The target is a bacterial HIT domain-containing protein, a member of the histidine triad family.

Target sequence: MSTDFKADPAFDAGSVIALDWPLCQVRLQDDSRFPWLILIPRRTGLHELEDLGRDERTALMDEVLRAGDMVRLLGETSGRPVQKLNVGAIGNITAQLHVHVVGRRHDDAVWPDPVWGRGPATPYGAPALQAAISRLRLSQ

The starting binder is a nanobody (VHH): QLQLVESGGGLVQAGGSLRLSCTASGSSNAMGWFRQGPGKEREFVAYITTSSDNIYYADSVKGRFTISRDNAKNTLYLQMNSLKSEDTAVYYCAAFNTPELPPFVWGKGTRVTVSS

In silico complex, binder last:
């Protein structure tokens, strides 16, 4: 695949690489308030969903659904089952195409509001972050 | 709760320089500057991560503005050189969990007026 793909360095400020799927680099958002994955299609020059061809949009949607399963897995592992998924592509500052998949609960920190720009984050801490990444990787 | 206090705004002649400061009551993953000129929408200016290894500037200020931070003082700076009348704005300090999403806290802003 393209060796010229590079995730915007902005993603490193709040997330870590967790998985490498056929289309997307998958990152775990370092915010334990919500089980939360970010999908970045590994293609150069993507800013909007329409920049993908039809087959790639289908692949992206399949990986979004797969990410929903992983978000639910993280919820189960933490004893807080996901009650609702939120999915969003938001590029107002970091324009590189990416999709957030977030597990929600009626008792989470910001219900019923979306999580975008709602803080502060509660980092996992290094042991818990690595445990979450390991759980995701072992489920593949 | 994280609080941000800007300072250093003022009146300056075109071509001049000004340094803005933002003191934070704690740390965040990234901090940055936005600005809102008269009759305009708030726009992104620059961000810097806590490690200072990721710095980004809007095209309109690249080469003229320098963002930096002093982690020991929890202070963010914006050095503005070669100022133009279109740089006139209220400048807001902001903190991010991650810069690909909106800031979770804003300062009250400091006004910069660039006169010709």
């Amino acid at each position: 695949m393209s060796t010229d793909f590079k995730a915007d360095p902005a993603f490193d400020a709040g997330s870590v690489i967790a998985l490498d799927w056929p289309l997307c680099q998958v990152r775990l958002q370092d915010d334990s308030r919500f089980p939360w994955l970010i999908l970045i299609p590994r293609r150069t020059g993507l800013h909007e969903l329409e920049d993908l061809g039809r087959d790639e949009r289908t692949a992206l949607m399949d990986e979004v659904l797969r990410a929903g399963d992983m978000v639910r897995l993280l919820g189960e592992t933490s004893g807080r089952p996901v009650q609702k998924l939120n999915v969003g592509a938001i590029g107002n500052i970091t324009a590189q195409l990416h999709v957030h998949v977030v597990g929600r609960r009626h008792d989470d920190a910001v219900w019923p509001d979306p999580v975008w720009g709602r803080g502060p984050a509660t980092p996992y801490g290094a042991p818990a972050l690595q445990a979450a990444i390991s759980r995701l990787r072992l489920s593949q | 709760q994280l609080q941000l206090v800007e300072s250093g705004g003022g009146l300056v002649q075109a071509g001049g320089s000004l340094r803005l400061s933002c003191t934070a009551s704690g740390s965040s993953n990234a901090m940055g500057w936005f600005r809102q000129g008269p009759g305009k929408e708030r726009e992104f200016v620059a961000y810097i991560t806590t490690s200072s290894d990721n710095i980004y500037y809007a095209d309109s200020v690249k080469g003229r503005f320098t963002i930096s931070r002093d982690n020991a003082k929890n202070t963010l700076y914006l050095q503005m050189n070669s100022l133009k009348s279109e740089d006139t704005a209220v400048y807001y300090c902001a903190a991010f969990n991650t810069p690909e999403l909106p800031p979770f806290v804003w300062g009250k802003g400091t006004r910069v007026t660039v006169s010709s």

The site on the target combines a helical stretch (P9, A10, F11, A13), strand residues (Q29, W36, H100) and loops that carry I90, I93, T94 and H98 as well as W116 through A121. The nanobody meets it largely through its CDR3 loop. Numbering runs sequentially along each chain and follows no antibody scheme.

All structures here are computer models, and all effects on binding are predicted from them, not measured. Each design makes one substitution in the template, meaning the best design up to that point.

The first design carries P99W in CDR3, and against the target it is predicted to perform far worse than the template. The binder's proline rests against A10 and A13 on the target helix, whereas the tryptophan variant cannot be placed reliably. A bulky indole may not fit so close to the helix, and the loop also loses the backbone restraint of proline.

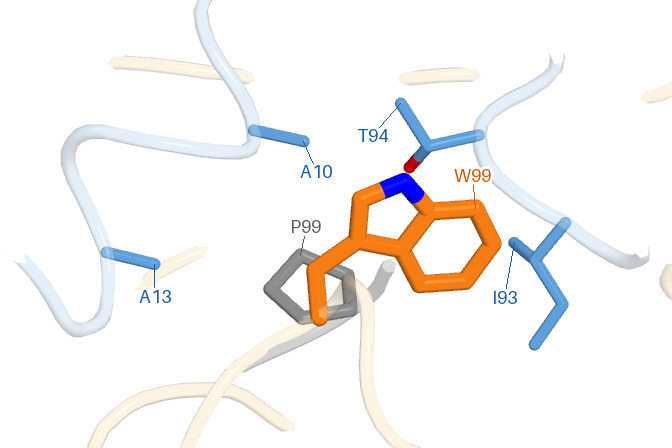
P99W is overlaid on the template's pose, with the old side chain gray, the new one orange, and target residues A10, A13, I93 and T94 blue. In every panel, a dashed line is a polar contact in that particular model; some don't hold up in repeat predictions, and the text doesn't count them.

The P99S form of the binder is expected to grip the target much less tightly. Proline's contact with the target helix again gives way to an uncertain binding arrangement. Serine is small, so bulk cannot explain both results. More likely, the position depends on proline's compact nonpolar ring, its stiffness, or both.

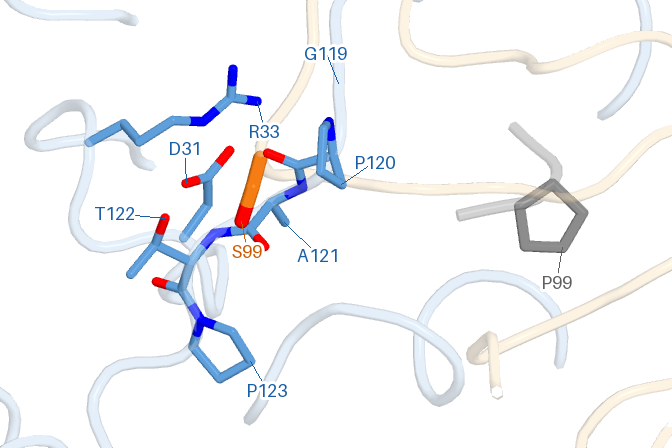
P99S is overlaid on the template's pose, with target residues including R33, P120 and A121.

Against the target, the F104Q form is computed to perform far worse than the template. The binder's F104, late in CDR3, lies against target G119 and P120, and with glutamine no dependable complex emerges. Glycine leaves the backbone exposed and proline offers a nonpolar ring, a surface that probably suits an aromatic face better than a flexible amide.

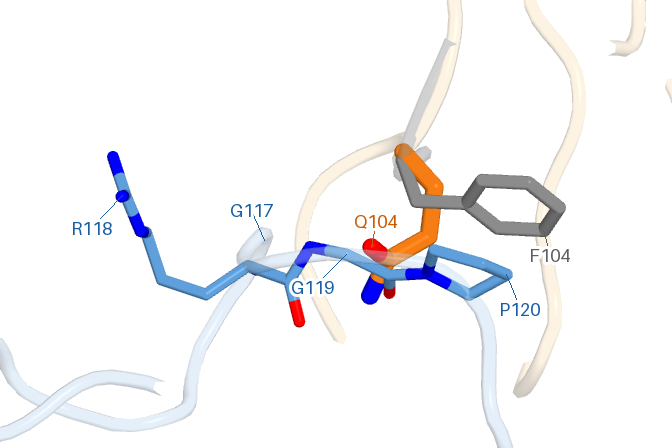
F104Q is shown with target residues G117, R118, G119 and P120.

The L101I variant is predicted to fare much worse than the template. The binder's leucine nestles among target W36, I90, H100 and W116, while the isoleucine design finds no convincing fit. These side chains are isomers, but isoleucine branches next to the backbone, which suggests that shape matters here as well as hydrophobicity.

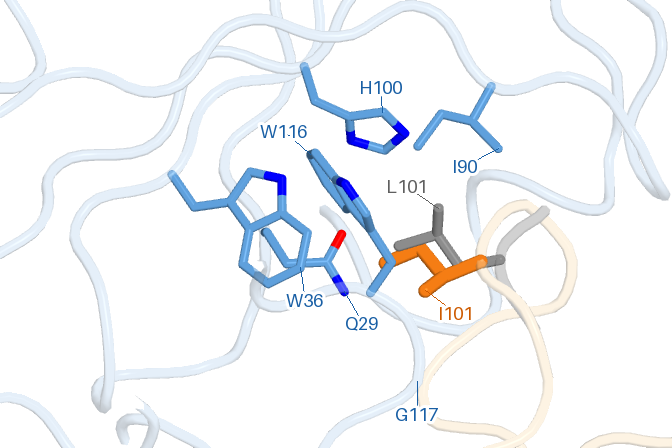
L101I is shown with target residues including W36, I90, H100 and W116.

With F96S, the binder's modelled grip is far weaker. F96, early in CDR3, only grazes target I93, yet the serine variant has no trustworthy placement. So light a contact does not explain the loss. The ring may help support the binder's own loop.

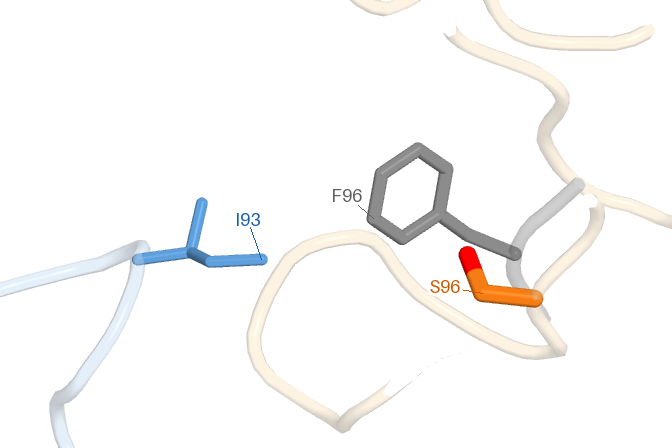
F96S is shown with target residue I93.

The Y47S form is expected to perform far worse than the template. This framework tyrosine, just before CDR2, merely brushes target D8 and A10, but with serine the binding geometry becomes uncertain. Again the contacts say little, and a large aromatic side chain may be doing structural work within the nanobody.

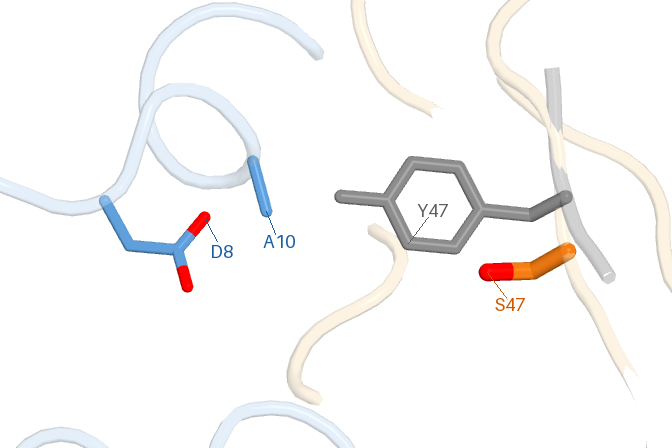
Y47S is shown with target residues D8 and A10.

Against the target, the P102T variant is predicted to do much worse than the template. The binder's P102 sits against target W116 and G117, and the threonine design yields no reliable complex. Proline rings often stack well on tryptophan, so threonine plausibly gives up both that pairing and some loop rigidity.

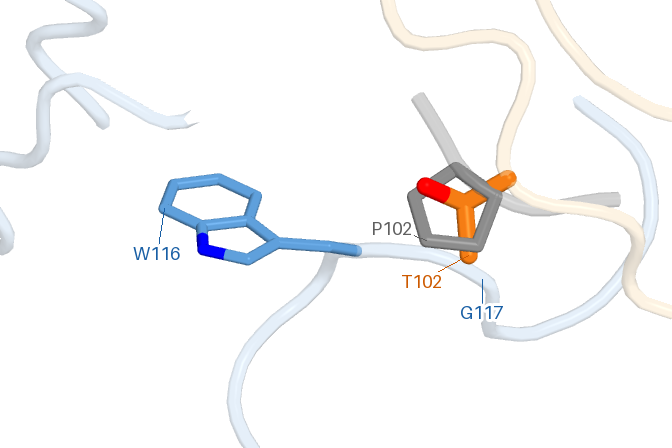
P102T is shown with target residues W116 and G117.

The N97Y form is computed to hold the target far less tightly. In the template, N97 of CDR3 touches target A121 and hydrogen-bonds to its backbone. With tyrosine, the binder's position is unresolved. Tyrosine can also form hydrogen bonds, but its hydroxyl probably reaches too far to replace the short amide.

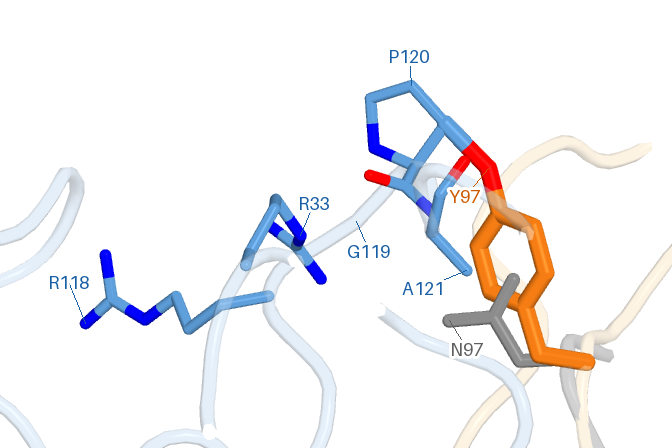
N97Y is shown with target residues R33 and R118 through A121.

The N97V form also performs far worse than the template in the prediction, and its interface cannot be modelled with confidence. Valine is close to asparagine in size, but its side chain cannot hydrogen-bond to target A121. Taken with the tyrosine result, this suggests a need for a side chain that is both short and polar.

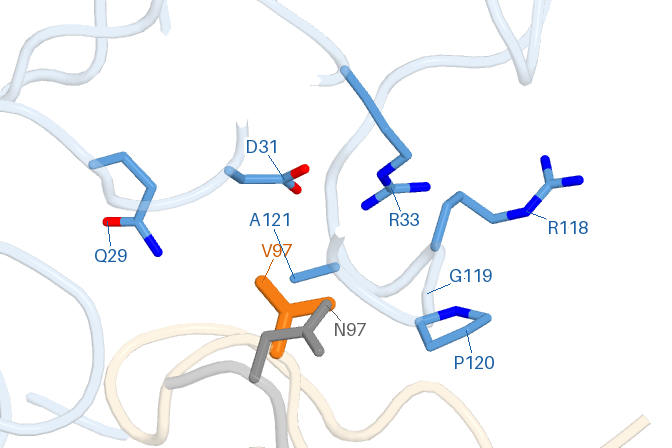
N97V is shown with target residues including R33, G119, P120 and A121.

Against the target, the E100D variant is predicted to perform better than the template. The binder's glutamate lies against target F11, T94 and H98. Aspartate keeps F11 and T94, gives up the H98 contact in this model, and forms a hydrogen bond to target H100. The backbone of binder P99 also gains a hydrogen bond to target T94. Since the charge is unchanged, the likely advantage is geometric: with one methylene fewer, the carboxylate may sit better beside the histidine and let the loop settle. E100D joins the template.

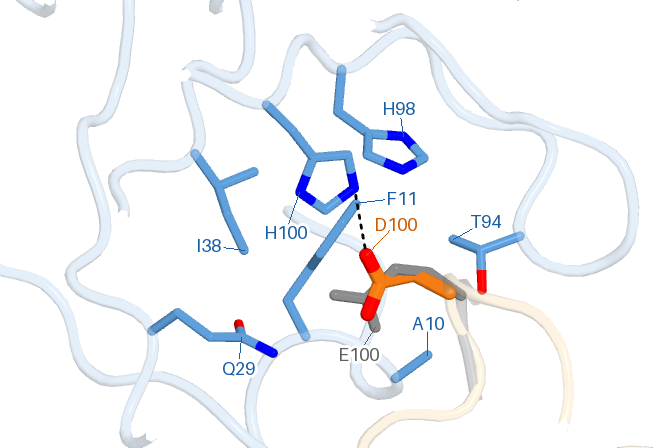
E100D is shown with target residues including F11, T94, H98 and H100.

On this updated template, the P102T form is expected to grip the target much less tightly. The binder's proline still leans on target W116, and threonine once more leaves the complex ill defined. The gain from D100 evidently does not make this proline dispensable.

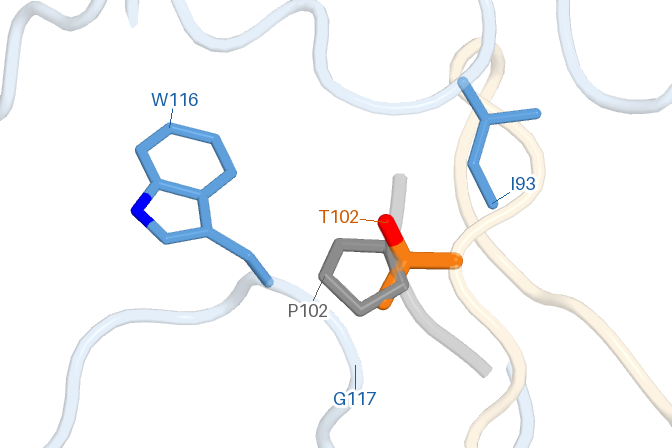
P102T is shown with target residues I93, W116 and G117.

The P103G form is computed to perform far worse than the template. The binder's P103 only skims target G117, too little to explain why the glycine variant lacks a credible placement. Exchanging the most constrained residue for the most flexible may make the bound shape of CDR3 more costly to adopt.

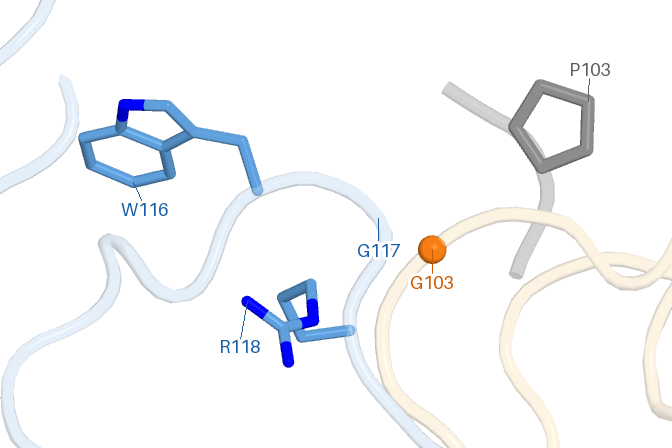
P103G is overlaid on the template's pose, with target residues W116, G117 and R118.

The N54F variant, altered in CDR2, is predicted to do better than the template. Asparagine touches target P9 and hydrogen-bonds to its backbone, while phenylalanine keeps the packing without the bond. An aromatic face against proline may be worth more here than a hydrogen bond that must compete with water. F54 is carried forward alongside D100.

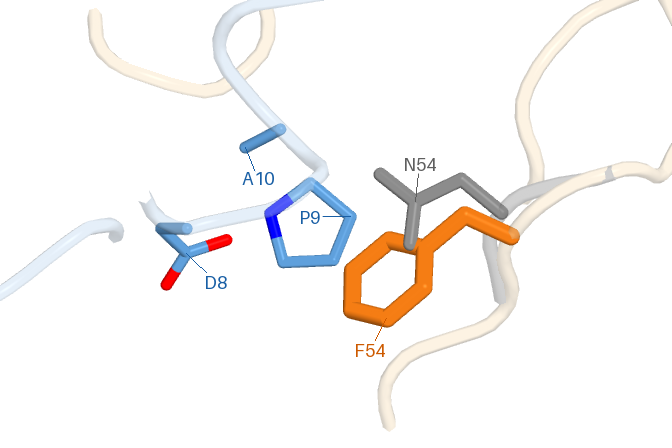
N54F is shown with target residues D8, P9 and A10.

The T49I form of the binder is expected to grip the target more tightly. T49, also in CDR2, scarcely reaches target A13, whereas isoleucine makes full contact with it. Both side chains branch near the backbone, but isoleucine is longer and nonpolar, so it probably fills space beside the alanine methyl group. The template now includes I49.

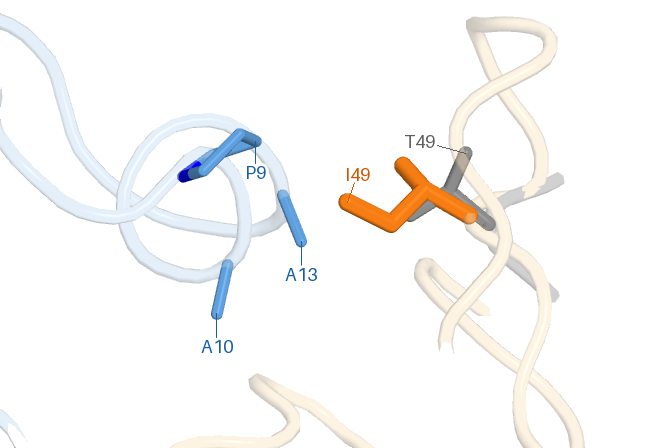
T49I is shown with target residues P9, A10 and A13.

Against the target, the F54W form is computed to perform on a par with the template. Either ring rests on target P9, and the larger indole picks up no new partner. Phenylalanine seems to cover the useful surface already, and it stays in the template.

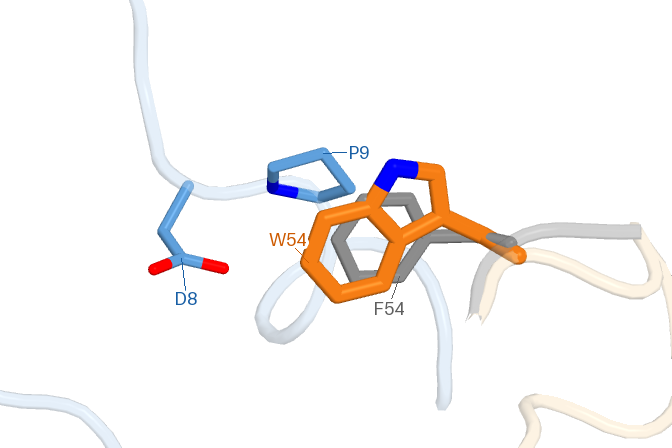
F54W is shown with target residues D8 and P9.

The P102S variant is predicted to perform far worse than the template. Where proline meets target W116, serine leaves no dependable binding arrangement. Serine lacks threonine's branch, so the shared problem is more likely the missing proline ring than crowding by its replacement.

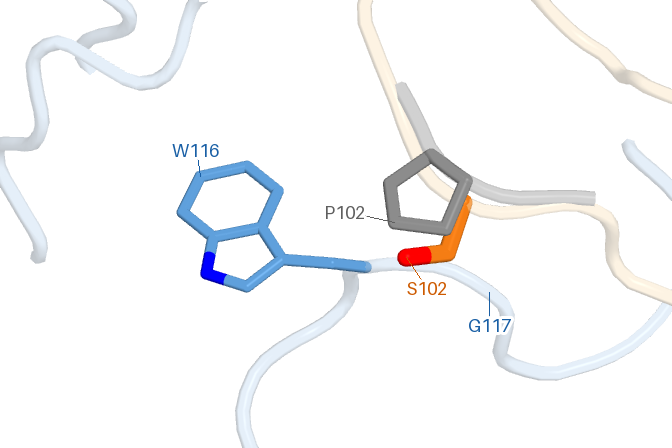
P102S is shown with target residues W116 and G117.

The F104Y form is modelled to grip the target about as tightly as the template. Tyrosine preserves the packing against target G119 and P120. Elsewhere, binder I49 gains contact with target A10 and binder P102 with target G117, without a clear net benefit. Set beside F104Q, this points to the aromatic ring as the useful feature. The template keeps F104.

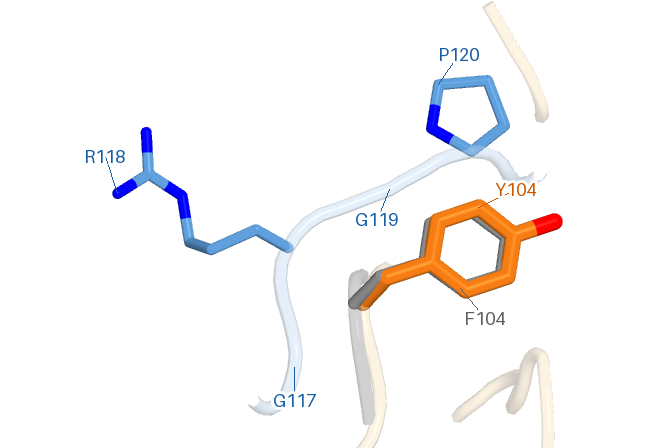
F104Y is shown with target residues G117, R118, G119 and P120.

Against the target, the T98L form is predicted to perform far worse than the template. T98 in CDR3 has only glancing contact with target A10 and Q29, while leucine presses against A10 and its backbone hydrogen-bonds to Q29. Its neighbours change too. Binder P99 gains target F11, I38 and T94 but loses A13, binder F96 loses target I93, and binder D100 loses target F11. The larger side chain may push the loop out of its preferred seat, so new contacts need to be weighed against those they displace.

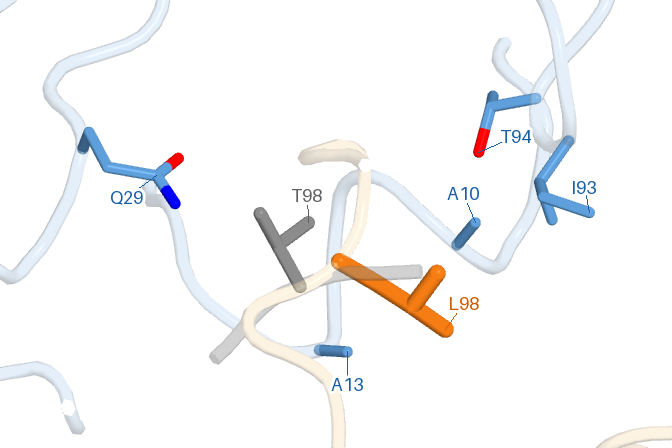
T98L is shown with target residues A10, A13, Q29, I93 and T94.

The best design overall combines T49I, N54F and E100D. It is predicted to bind far better than the starting nanobody, and its interface is modelled with confidence.

Final sequence: QLQLVESGGGLVQAGGSLRLSCTASGSSNAMGWFRQGPGKEREFVAYIITSSDFIYYADSVKGRFTISRDNAKNTLYLQMNSLKSEDTAVYYCAAFNTPDLPPFVWGKGTRVTVSS

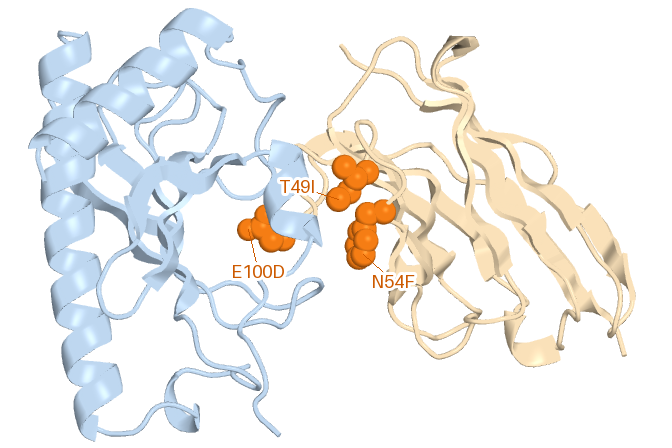
The final complex shows the target in pale blue and the binder in pale orange, with the substituted side chains I49, F54 and D100 as orange spheres.

For this target, the predictions favor a precisely shaped CDR3 at the heart of the interface. Binder position 100 does best with the short acid aspartate, which in the final model hydrogen-bonds to target H98 and H100. Beside it, leucine at 101 fits among target W36, I90, H100 and W116. Asparagine at 97 supplies a short amide for the target backbone at G119 and A121, and position 104 calls for an aromatic ring, phenylalanine or tyrosine, against target G119 and P120. Proline is favored at 99 against the target helix, at 102 against target W116, and at 103, probably for loop shape.

Around that core, the predictions favor nonpolar coverage: isoleucine at 49 against target A13, and phenylalanine or tryptophan at 54 against target P9. The binder's Y47 and F96 are worth keeping, and in the final model they join its F34 and F44 around target I93. The changes to avoid, by these predictions, are replacing the CDR3 prolines, trading the aromatics at 47, 96 or 104 for smaller polar residues, removing the amide at 97, moving the branch point at 101, and enlarging T98 to leucine.